Client: A tyrosine sits on a helix at this site on bacterial phospholipase D, and a helical minibinder is modelled against it. The target sequence is: MRDTFSWVLTLADLARDGAPAPKPSPRETPKPAPREAPSAAVHVAFSPGEDCLDAIRDEFARARRKVDVCVFTITDDRIRAAMLDARRRGVEIRVISDNDKAMDEGSDIEPLRRAGIEVRVDQTEAHMHHKFALYDDARLLSGSYNWTRSAANYNQENLIVTSDRAIVERFGSEFERLWSDFSRR

The starting binder is: MTRAERWIEEFEEDYEEYVKWFEKAGIEVTPEVYEKIKKEMRENAEKYEDADIFILAMIRKLRQ

Predicted structure:
């Protein structure tokens, strides 16, 4: 019973016990901890800044079997480099992109095709405005973030990565539907 | 700062990278072309969701 004072009390006193510890203000020195252990099922990033770009790079570096990319615009050469590195490791990559943005020699889509990445484009009147990718049928990366330098440097964007099976499966089905719809290329 | 002013600043900060995009498309960025790019940014920035997308659209127009 005597130990009740620390948790049962709950109550008024509770407050306190044992706690001669007033508001101590000891300052701990910062430590450069690596951020490589996000064991959570969901990762969240925002821009401007490098956090969204780094999330995309990390998922491509982690990919082992396949990546399905469905994004409106890809212009960031740092993302292209991550895609090409994954392809060199033998990762299969499929890309769906918007027709109005993908067919220019100034875009990053044509170098991807030259590397053997299969690219299909939306030829419909409405924009394919998605910004998601599926890694190994196991993780979804999605948000407002176009794969552009402006999105990293200047725009206010968000991006999440989740391994929730139900969400991943629903996006996988949507990717396959779109991929089939654009198969006439 | 307006969107156009921000994009002009962005274009100037990343000038060498954006000029490579024009050069790959066979477009020399002369002072006249540069002023045209800024003019188009001032008039049309609100139609595009970021500067990269605007620049690609402009390259497409200039190649015609």
């Amino acid at each position: 019973m005597r130990d009740t004072f620390s948790w049962v009390l709950t109550l008024a006193d509770l407050a306190r016990d044992g706690a001669p510890a007033p508001k101590p203000s000891p300052r701990e020195t910062p430590k450069p901890a690596p951020r490589e252990a996000p064991s959570a099922a969901v990762h969240v990033a925002f821009s401007p800044g490098e956090d969204c770009l780094d999330a995309i790079r990390d998922e491509f570096a982690r990919a082992r079997r396949k990546v399905d990319v469905c994004v409106f615009t890809i212009t960031d050469d740092r993302i292209r480099a991550a895609m090409l590195d994954a392809r060199r490791r033998g990762v299969e990559i499929r890309v769906i992109s918007d027709n109005d943005k993908a067919m220019d020699e100034g875009s990053d889509i044509e170098p991807l095709r030259r590397a053997g990445i299969e690219v299909r484009v939306d030829q419909t009147e409405a924009h394919m405005h998605h910004k998601f990718a599926l890694y190994d049928d196991a993780r979804l990366l999605s948000g407002s973030y176009n794969w552009t330098r402006s999105a990293a440097n200047y725009n206010q964007e968000n991006l999440i990565v989740t391994s929730d099976r139900a969400i991943v499966e629903r996006f996988g089905s949507e990717f396959e539907r779109l991929w089939s719809d654009f198969s006439r290329r | 700062m307006t969107r156009a002013e921000r994009w002009i600043e962005e274009f100037e900060e990343d000038y060498e990278e954006y000029v490579k995009w024009f050069e790959k498309a066979g477009i020399e960025v002369t002072p006249e072309v540069y002023e045209k790019i800024k003019k188009e940014m001032r008039e049309n920035a609100e139609k595009y969701e970021d500067a990269d997308i605007f620049i690609l659209a402009m390259i497409r127009k200039l190649r015609q």

Consultant: That is the target's Tyr154, part of a site that includes a polar stretch from Asn146 to Asn155, as well as Phe72 and Thr75. All structures and effects here are computed, and no experiment confirms them. Each mutant is built on and compared with the best design so far, which we call the reference.

Client: What does K24W+L56T+I59R do? Binder Lys24 grazes target Glu105, Leu56 rests on target Thr75, and Ile59 has no steady partner.

Consultant: It is predicted to bind far more weakly, with no reliable placement on the target. Shortening Leu56 may remove useful nonpolar contact, but any of the swaps could be responsible.

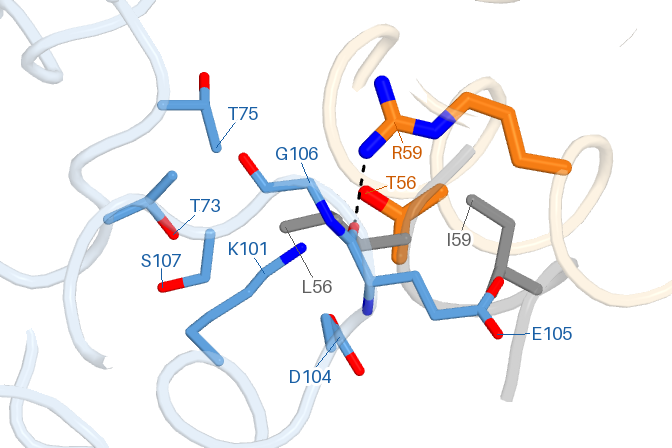
L56T and I59R near target Thr75 and Glu105, with old side chains gray, new ones orange and target residues blue. These views use one predicted model apiece and draw its polar contacts as dashes; the text follows the consensus of the predictions, so the two can differ.

Client: And E10W+Y18Q+D52I? Binder Glu10 lies against target Tyr154 and hydrogen-bonds to Ser150, which binder Tyr18 brushes. Binder Asp52 bonds to target Thr75, Ser150 and the Arg149 backbone.

Consultant: This is predicted to impair binding severely, and the complex becomes uncertain. I suspect D52I, since isoleucine's side chain cannot accept hydrogen bonds.

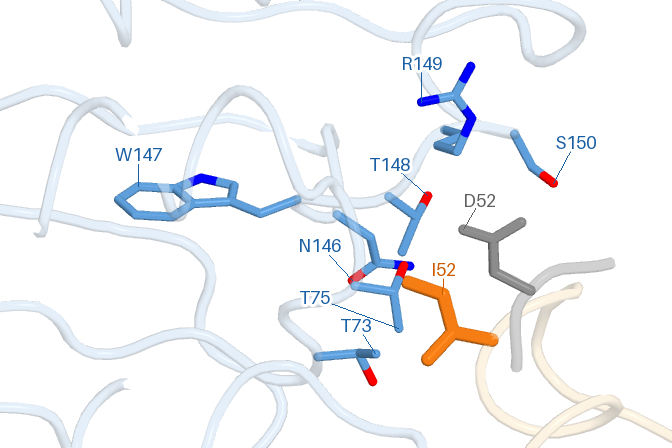
D52I, overlaid on the reference pose, beside target Thr75, Arg149 and Ser150.

Client: What about E49D+A51L? Glu49, in a binder loop, touches target Phe72, bonds to His129 and Asn146, and forms a salt bridge with Lys131. Binder Ala51 skims target Ser150.

Consultant: The mutant is predicted to bind more tightly and becomes the reference. Asp49 only grazes the old partners, and Leu51 still skims Ser150. Binder Glu10 trades its Ser150 bond for a backbone bond to Tyr154, while binder Asp14 and Asp50 gain bonds to target Asn153 and Asn146, respectively. The binder may be settling more comfortably along the polar stretch.

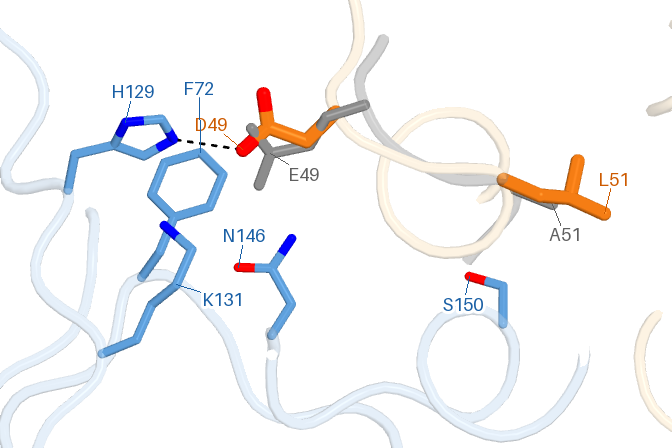
E49D and A51L with target Phe72, His129, Lys131, Asn146 and Ser150.

Client: How does D49Q+D52E fare? Binder Asp49 makes only those light contacts, while Asp52 bonds to target Thr75 and Ser150 and to the Arg149 and Ser150 backbone.

Consultant: It is predicted to be strongly deleterious, without a dependable pose. Glutamate keeps the charge at 52 but reaches one carbon further, which may not fit those closely spaced donors. D49Q could also contribute.

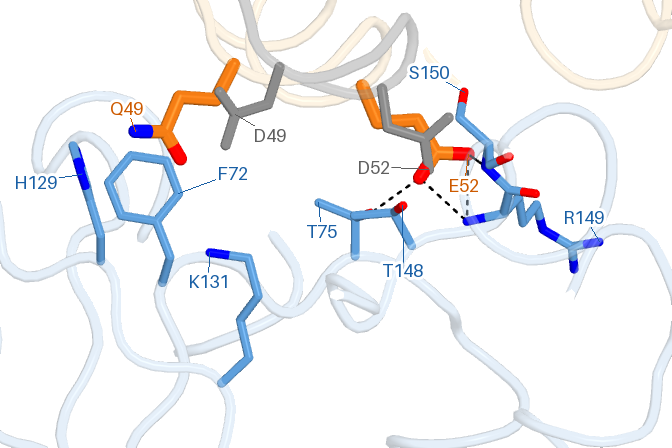
D52E and D49Q near target Phe72, Thr75, Lys131, Arg149 and Ser150.

Client: Take E10N+I53M. Binder Glu10 lies on target Tyr154 and bonds to it through its backbone. Ile53, on the binder's third helix, meets target Phe72 and Thr73.

Consultant: The pair is predicted to be neutral, so the reference stays. Asn10 keeps both interactions, which suggests that charge is unnecessary there. Met53 keeps its predecessor's partners and adds target Lys101, while binder Asp50 loses its Asn146 bond.

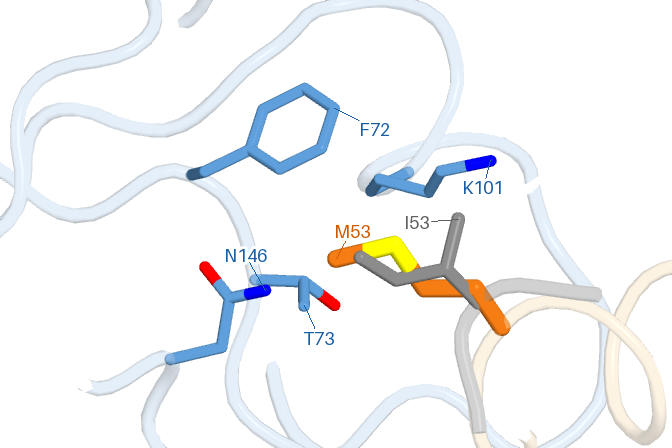
I53M with target Phe72, Thr73 and Lys101.

Client: What happens with D14E+D49N? Binder Asp14 hydrogen-bonds to target Asn153 and Tyr154, and Asp49 sits lightly against target Lys131 and its neighbors.

Consultant: The prediction is that it binds more weakly, and its placement is doubtful. A longer acid at 14 might overshoot its partners, or a neutral residue at 49 might lose the attraction to Lys131.

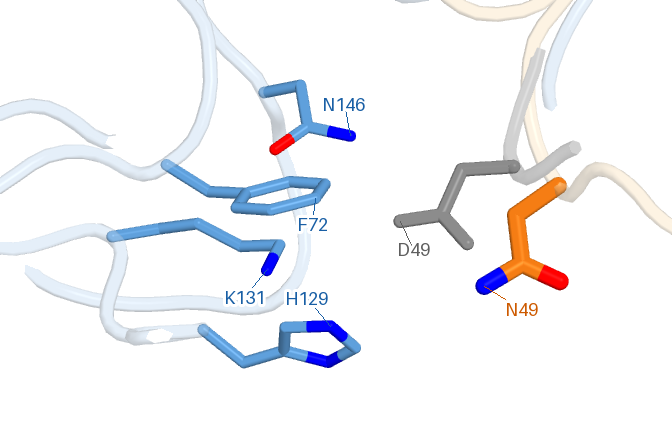
D49N near target Phe72, His129, Lys131 and Asn146.

Client: And E10K+D50N? Binder Glu10 rests on target Tyr154, and the loop residue Asp50 bonds to target Asn146, Thr148 and Ser150.

Consultant: These swaps are predicted to diminish binding sharply, leaving no trustworthy pose. Asparagine replaces an accepting oxygen with a donating nitrogen, which may disrupt the network at 50. The charge reversal at 10 is another possible cause.

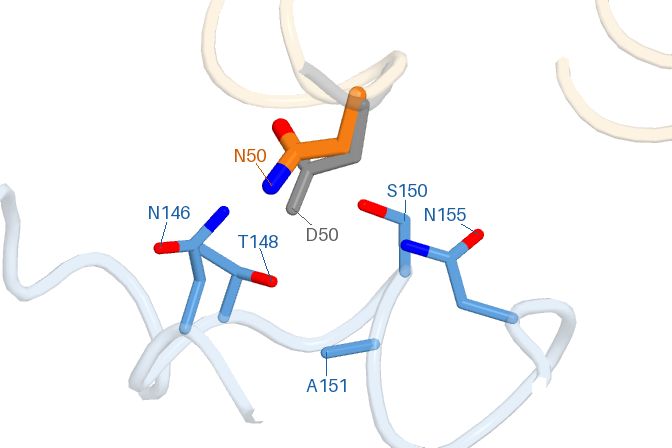
D50N, overlaid on the reference pose, with target Asn146, Thr148 and Ser150.

Client: What about E16P+W21M, both in the binder's first helix? Glu16 has no steady target contact, and Trp21 lies on target Thr75.

Consultant: This mutant is predicted to bind far more tightly and takes over as the reference. Met21 still covers Thr75, and Pro16 stays clear of the target. New salt bridges join binder Glu17 to target Arg149 and binder Lys24 to target Asp77, and binder Ala25 reaches target Glu105. Binder Asp52 and Ile53 give up some contact with Ser150 and Thr73, respectively. The slimmer methionine may let the helix approach more closely, or proline, which often bends helices, may redirect it.

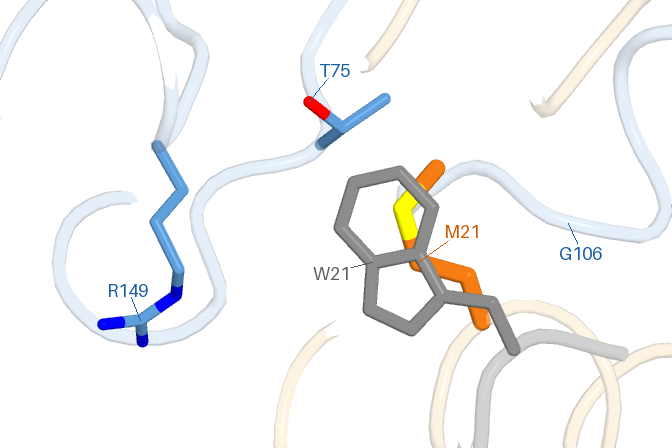
W21M with target Thr75, Gly106 and Arg149.

Client: How about M21S+D50Q? Binder Met21 covers target Thr75, and Asp50 bonds to target Asn146 and Thr148.

Consultant: Binding is predicted to be greatly impaired, and no clear arrangement emerges. Serine may be too small to cover Thr75, and glutamine alters both reach and charge at 50.

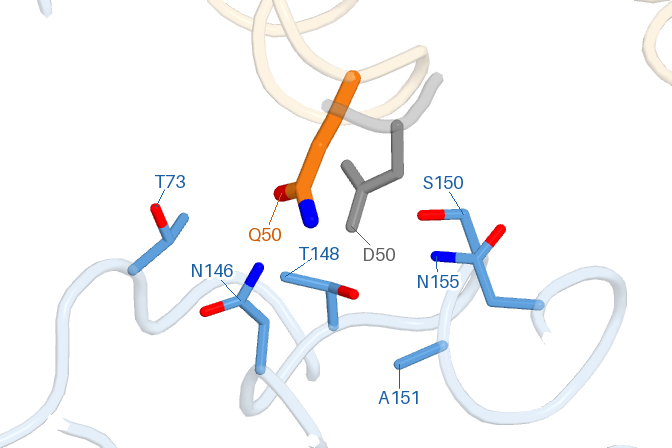
D50Q near target Asn146, Thr148 and Ser150.

Client: Consider Y18L+K24D. Binder Tyr18 brushes target Arg149, Ser150 and Tyr154. Binder Lys24 forms salt bridges with target Asp77 and Asp108, though target Arg80 is close.

Consultant: It is predicted to bind much more weakly. Neither new residue holds a steady contact, and losses spread to binder Ala25, Asp50 and Arg60, despite small gains at Asp52 and Ile53. The likely reason is that aspartate is repelled by the acids that lysine paired with, although Y18L may share the cost.

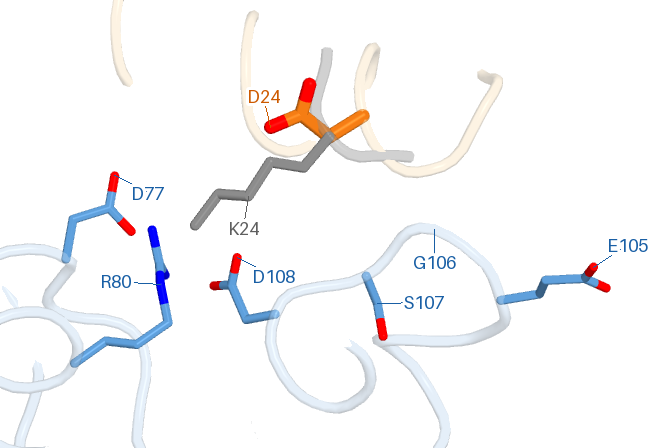
K24D with target Asp77, Arg80 and Asp108.

Client: What of E10Q+E13N? Binder Glu10 still lies against target Tyr154, which binder Glu13 now only grazes.

Consultant: They are predicted to leave binding about unchanged and are not kept. Gln10 stays on the ring without the backbone bond, and Asn13 grazes it. Binder Tyr18 gains a bond to Ser150, while Asp52 and Leu56 lose contact with the target's Arg149 side and Met103, respectively. Neither acid seems essential.

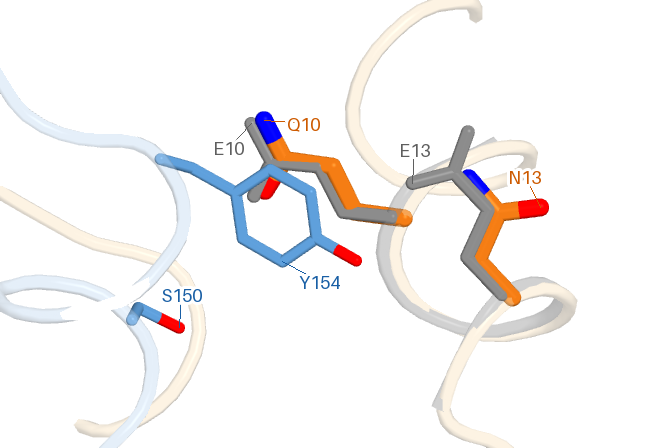
E10Q and E13N beside target Ser150 and Tyr154.

Client: And L56T+A57I? Binder Leu56 nestles among target Thr75, Met103, Gly106 and Ser107, and Ala57 just reaches Met103.

Consultant: The combination is predicted to be highly deleterious. Thr56 merely brushes Thr75, Ile57 has no steady partner, and the salt bridge from binder Lys24 to target Asp77 disappears. Threonine is probably too short to fill leucine's space, consistent with the earlier mutant containing L56T, though neither isolates it.

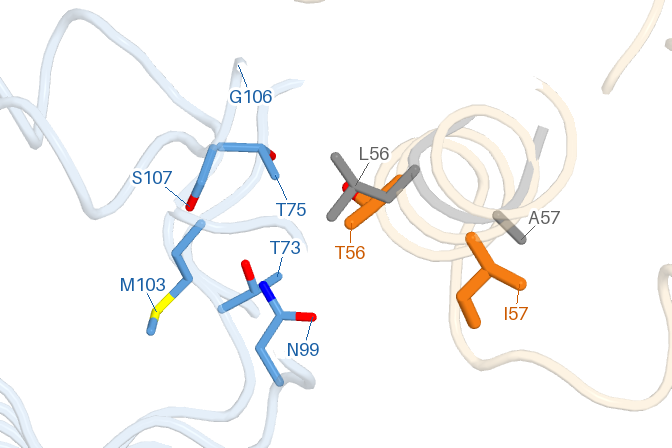
L56T and A57I with target Thr75, Met103, Gly106 and Ser107.

Client: What does Y18R+D52A do? Binder Tyr18 lightly touches target Arg149, Ser150 and Tyr154, and Asp52 bonds to Thr75 and the Arg149 and Ser150 backbone.

Consultant: It is predicted to diminish binding drastically, with the pose left unresolved. Alanine cannot make the carboxylate's bonds, and arginine at 18 may also repel target Arg149.

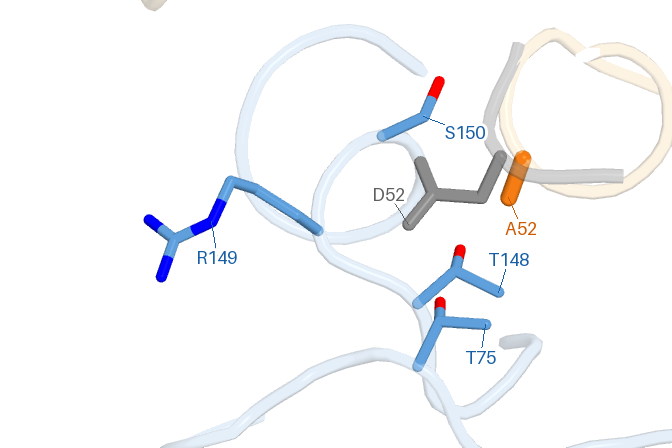
D52A, overlaid on the reference pose, near target Thr75, Arg149 and Ser150.

Client: How does E13N+R63N fare? Binder Glu13 grazes target Tyr154, and Arg63 makes a salt bridge with target Glu105.

Consultant: It is predicted to improve binding, so it is the new reference. Asn13 still grazes the tyrosine, Asn63 hydrogen-bonds to Glu105, and binder Ile59 now lies against that glutamate too. A shorter residue at 63 may let the helix draw nearer. E13N appeared in a neutral mutant, which points toward R63N without settling the matter.

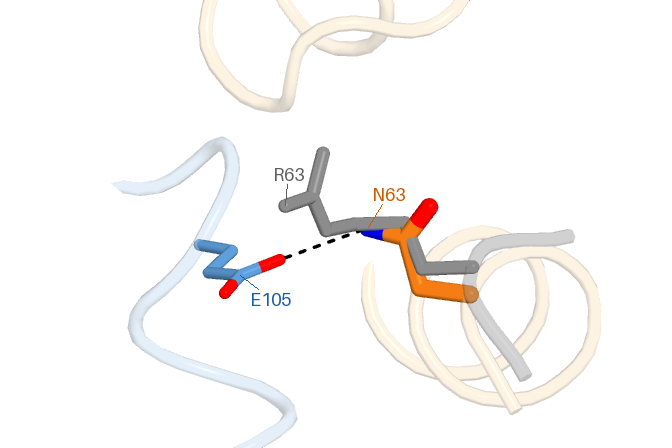
R63N beside target Glu105.

Client: What about D52Y+A57Y? Binder Asp52 holds its bonds to target Thr75, Ser150 and the nearby backbone, while Ala57 skims target Met103.

Consultant: This mutant is predicted to bind far more weakly and has no convincing pose. The rings probably crowd the interface, and position 52 again loses its short carboxylate.

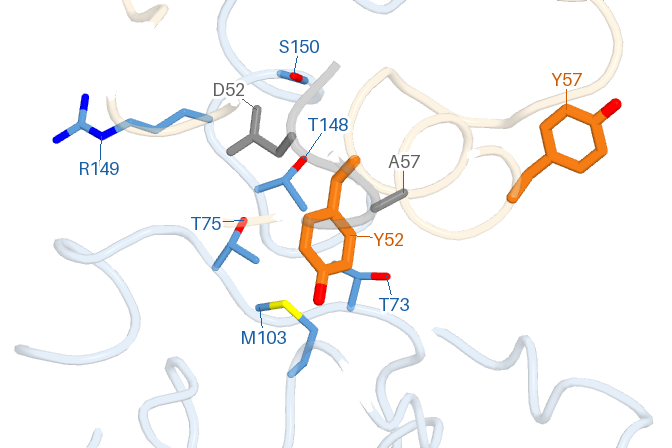
D52Y and A57Y with target Thr75, Met103, Arg149 and Ser150.

Client: And W7Y+E10Q+R60A? Binder Trp7 has no steady target contact, and Glu10 lies on target Tyr154. Binder Arg60 touches target Ala102 and forms a salt bridge with Asp100.

Consultant: Together they are predicted to boost binding, and all are kept. Tyr7 stays off the target, Gln10 remains on Tyr154, and Ala60 keeps Ala102 but loses Asp100. The backbone of binder Leu51 gains a bond to Ser150, while Asn63 loses its bond to Glu105. These contacts do not clearly explain the gain.

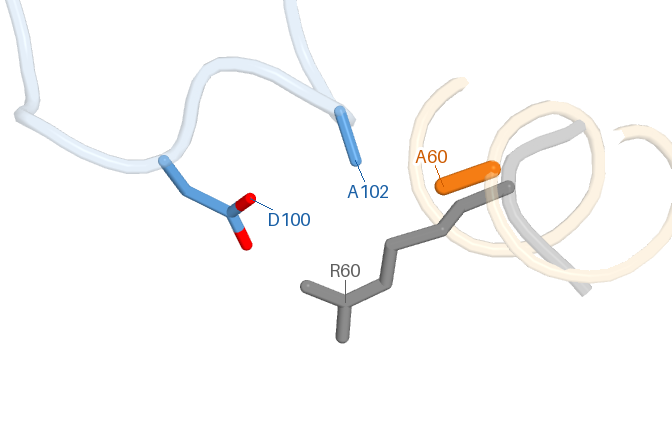
R60A with target Asp100 and Ala102.

Client: Which design is best overall?

Consultant: That one, combining W7Y+E10Q+E13N+E16P+W21M+E49D+A51L+R60A+R63N. It is predicted to bind far more tightly than the starting binder, with a confidently modelled interface. Its sequence is: MTRAERYIEQFENDYPEYVKMFEKAGIEVTPEVYEKIKKEMRENAEKYDDLDIFILAMIAKLNQ

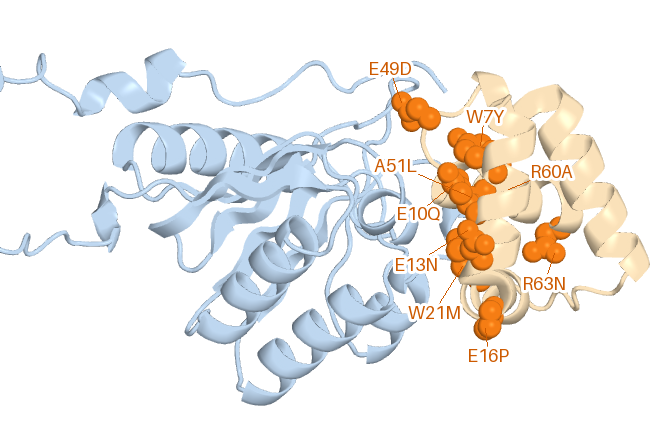
The final complex, with the target pale blue, the binder pale orange and side chains that differ from the start as orange spheres.

Client: So what does this target want from a binder?

Consultant: The predictions favor short acids along its polar stretch. Binder Asp52 engages target Thr75, Ser150 and the Arg149 backbone, Asp50 engages Asn146, Thr148, Ser150 and Asn155, and Asp14 engages Asn153 and Tyr154. Every mutant replacing one of them is predicted to bind more weakly, though always with another swap present.

They also favor nonpolar cover, with binder Met21 on target Thr75, Leu56 between Thr75 and Met103, and Ile53 or methionine on Phe72. Binder Lys24 suits the target's Asp77 and Asp108, and Glu17 suits Arg149. Position 10 can meet Tyr154 with either an acid or an amide, and the salt bridges originally or transiently made by binder positions 49, 60 and 63 appear dispensable.

They argue against lengthening or neutralizing the three key aspartates, putting an acid at 24, placing small polar residues at 21 or 56, or adding bulk at 57.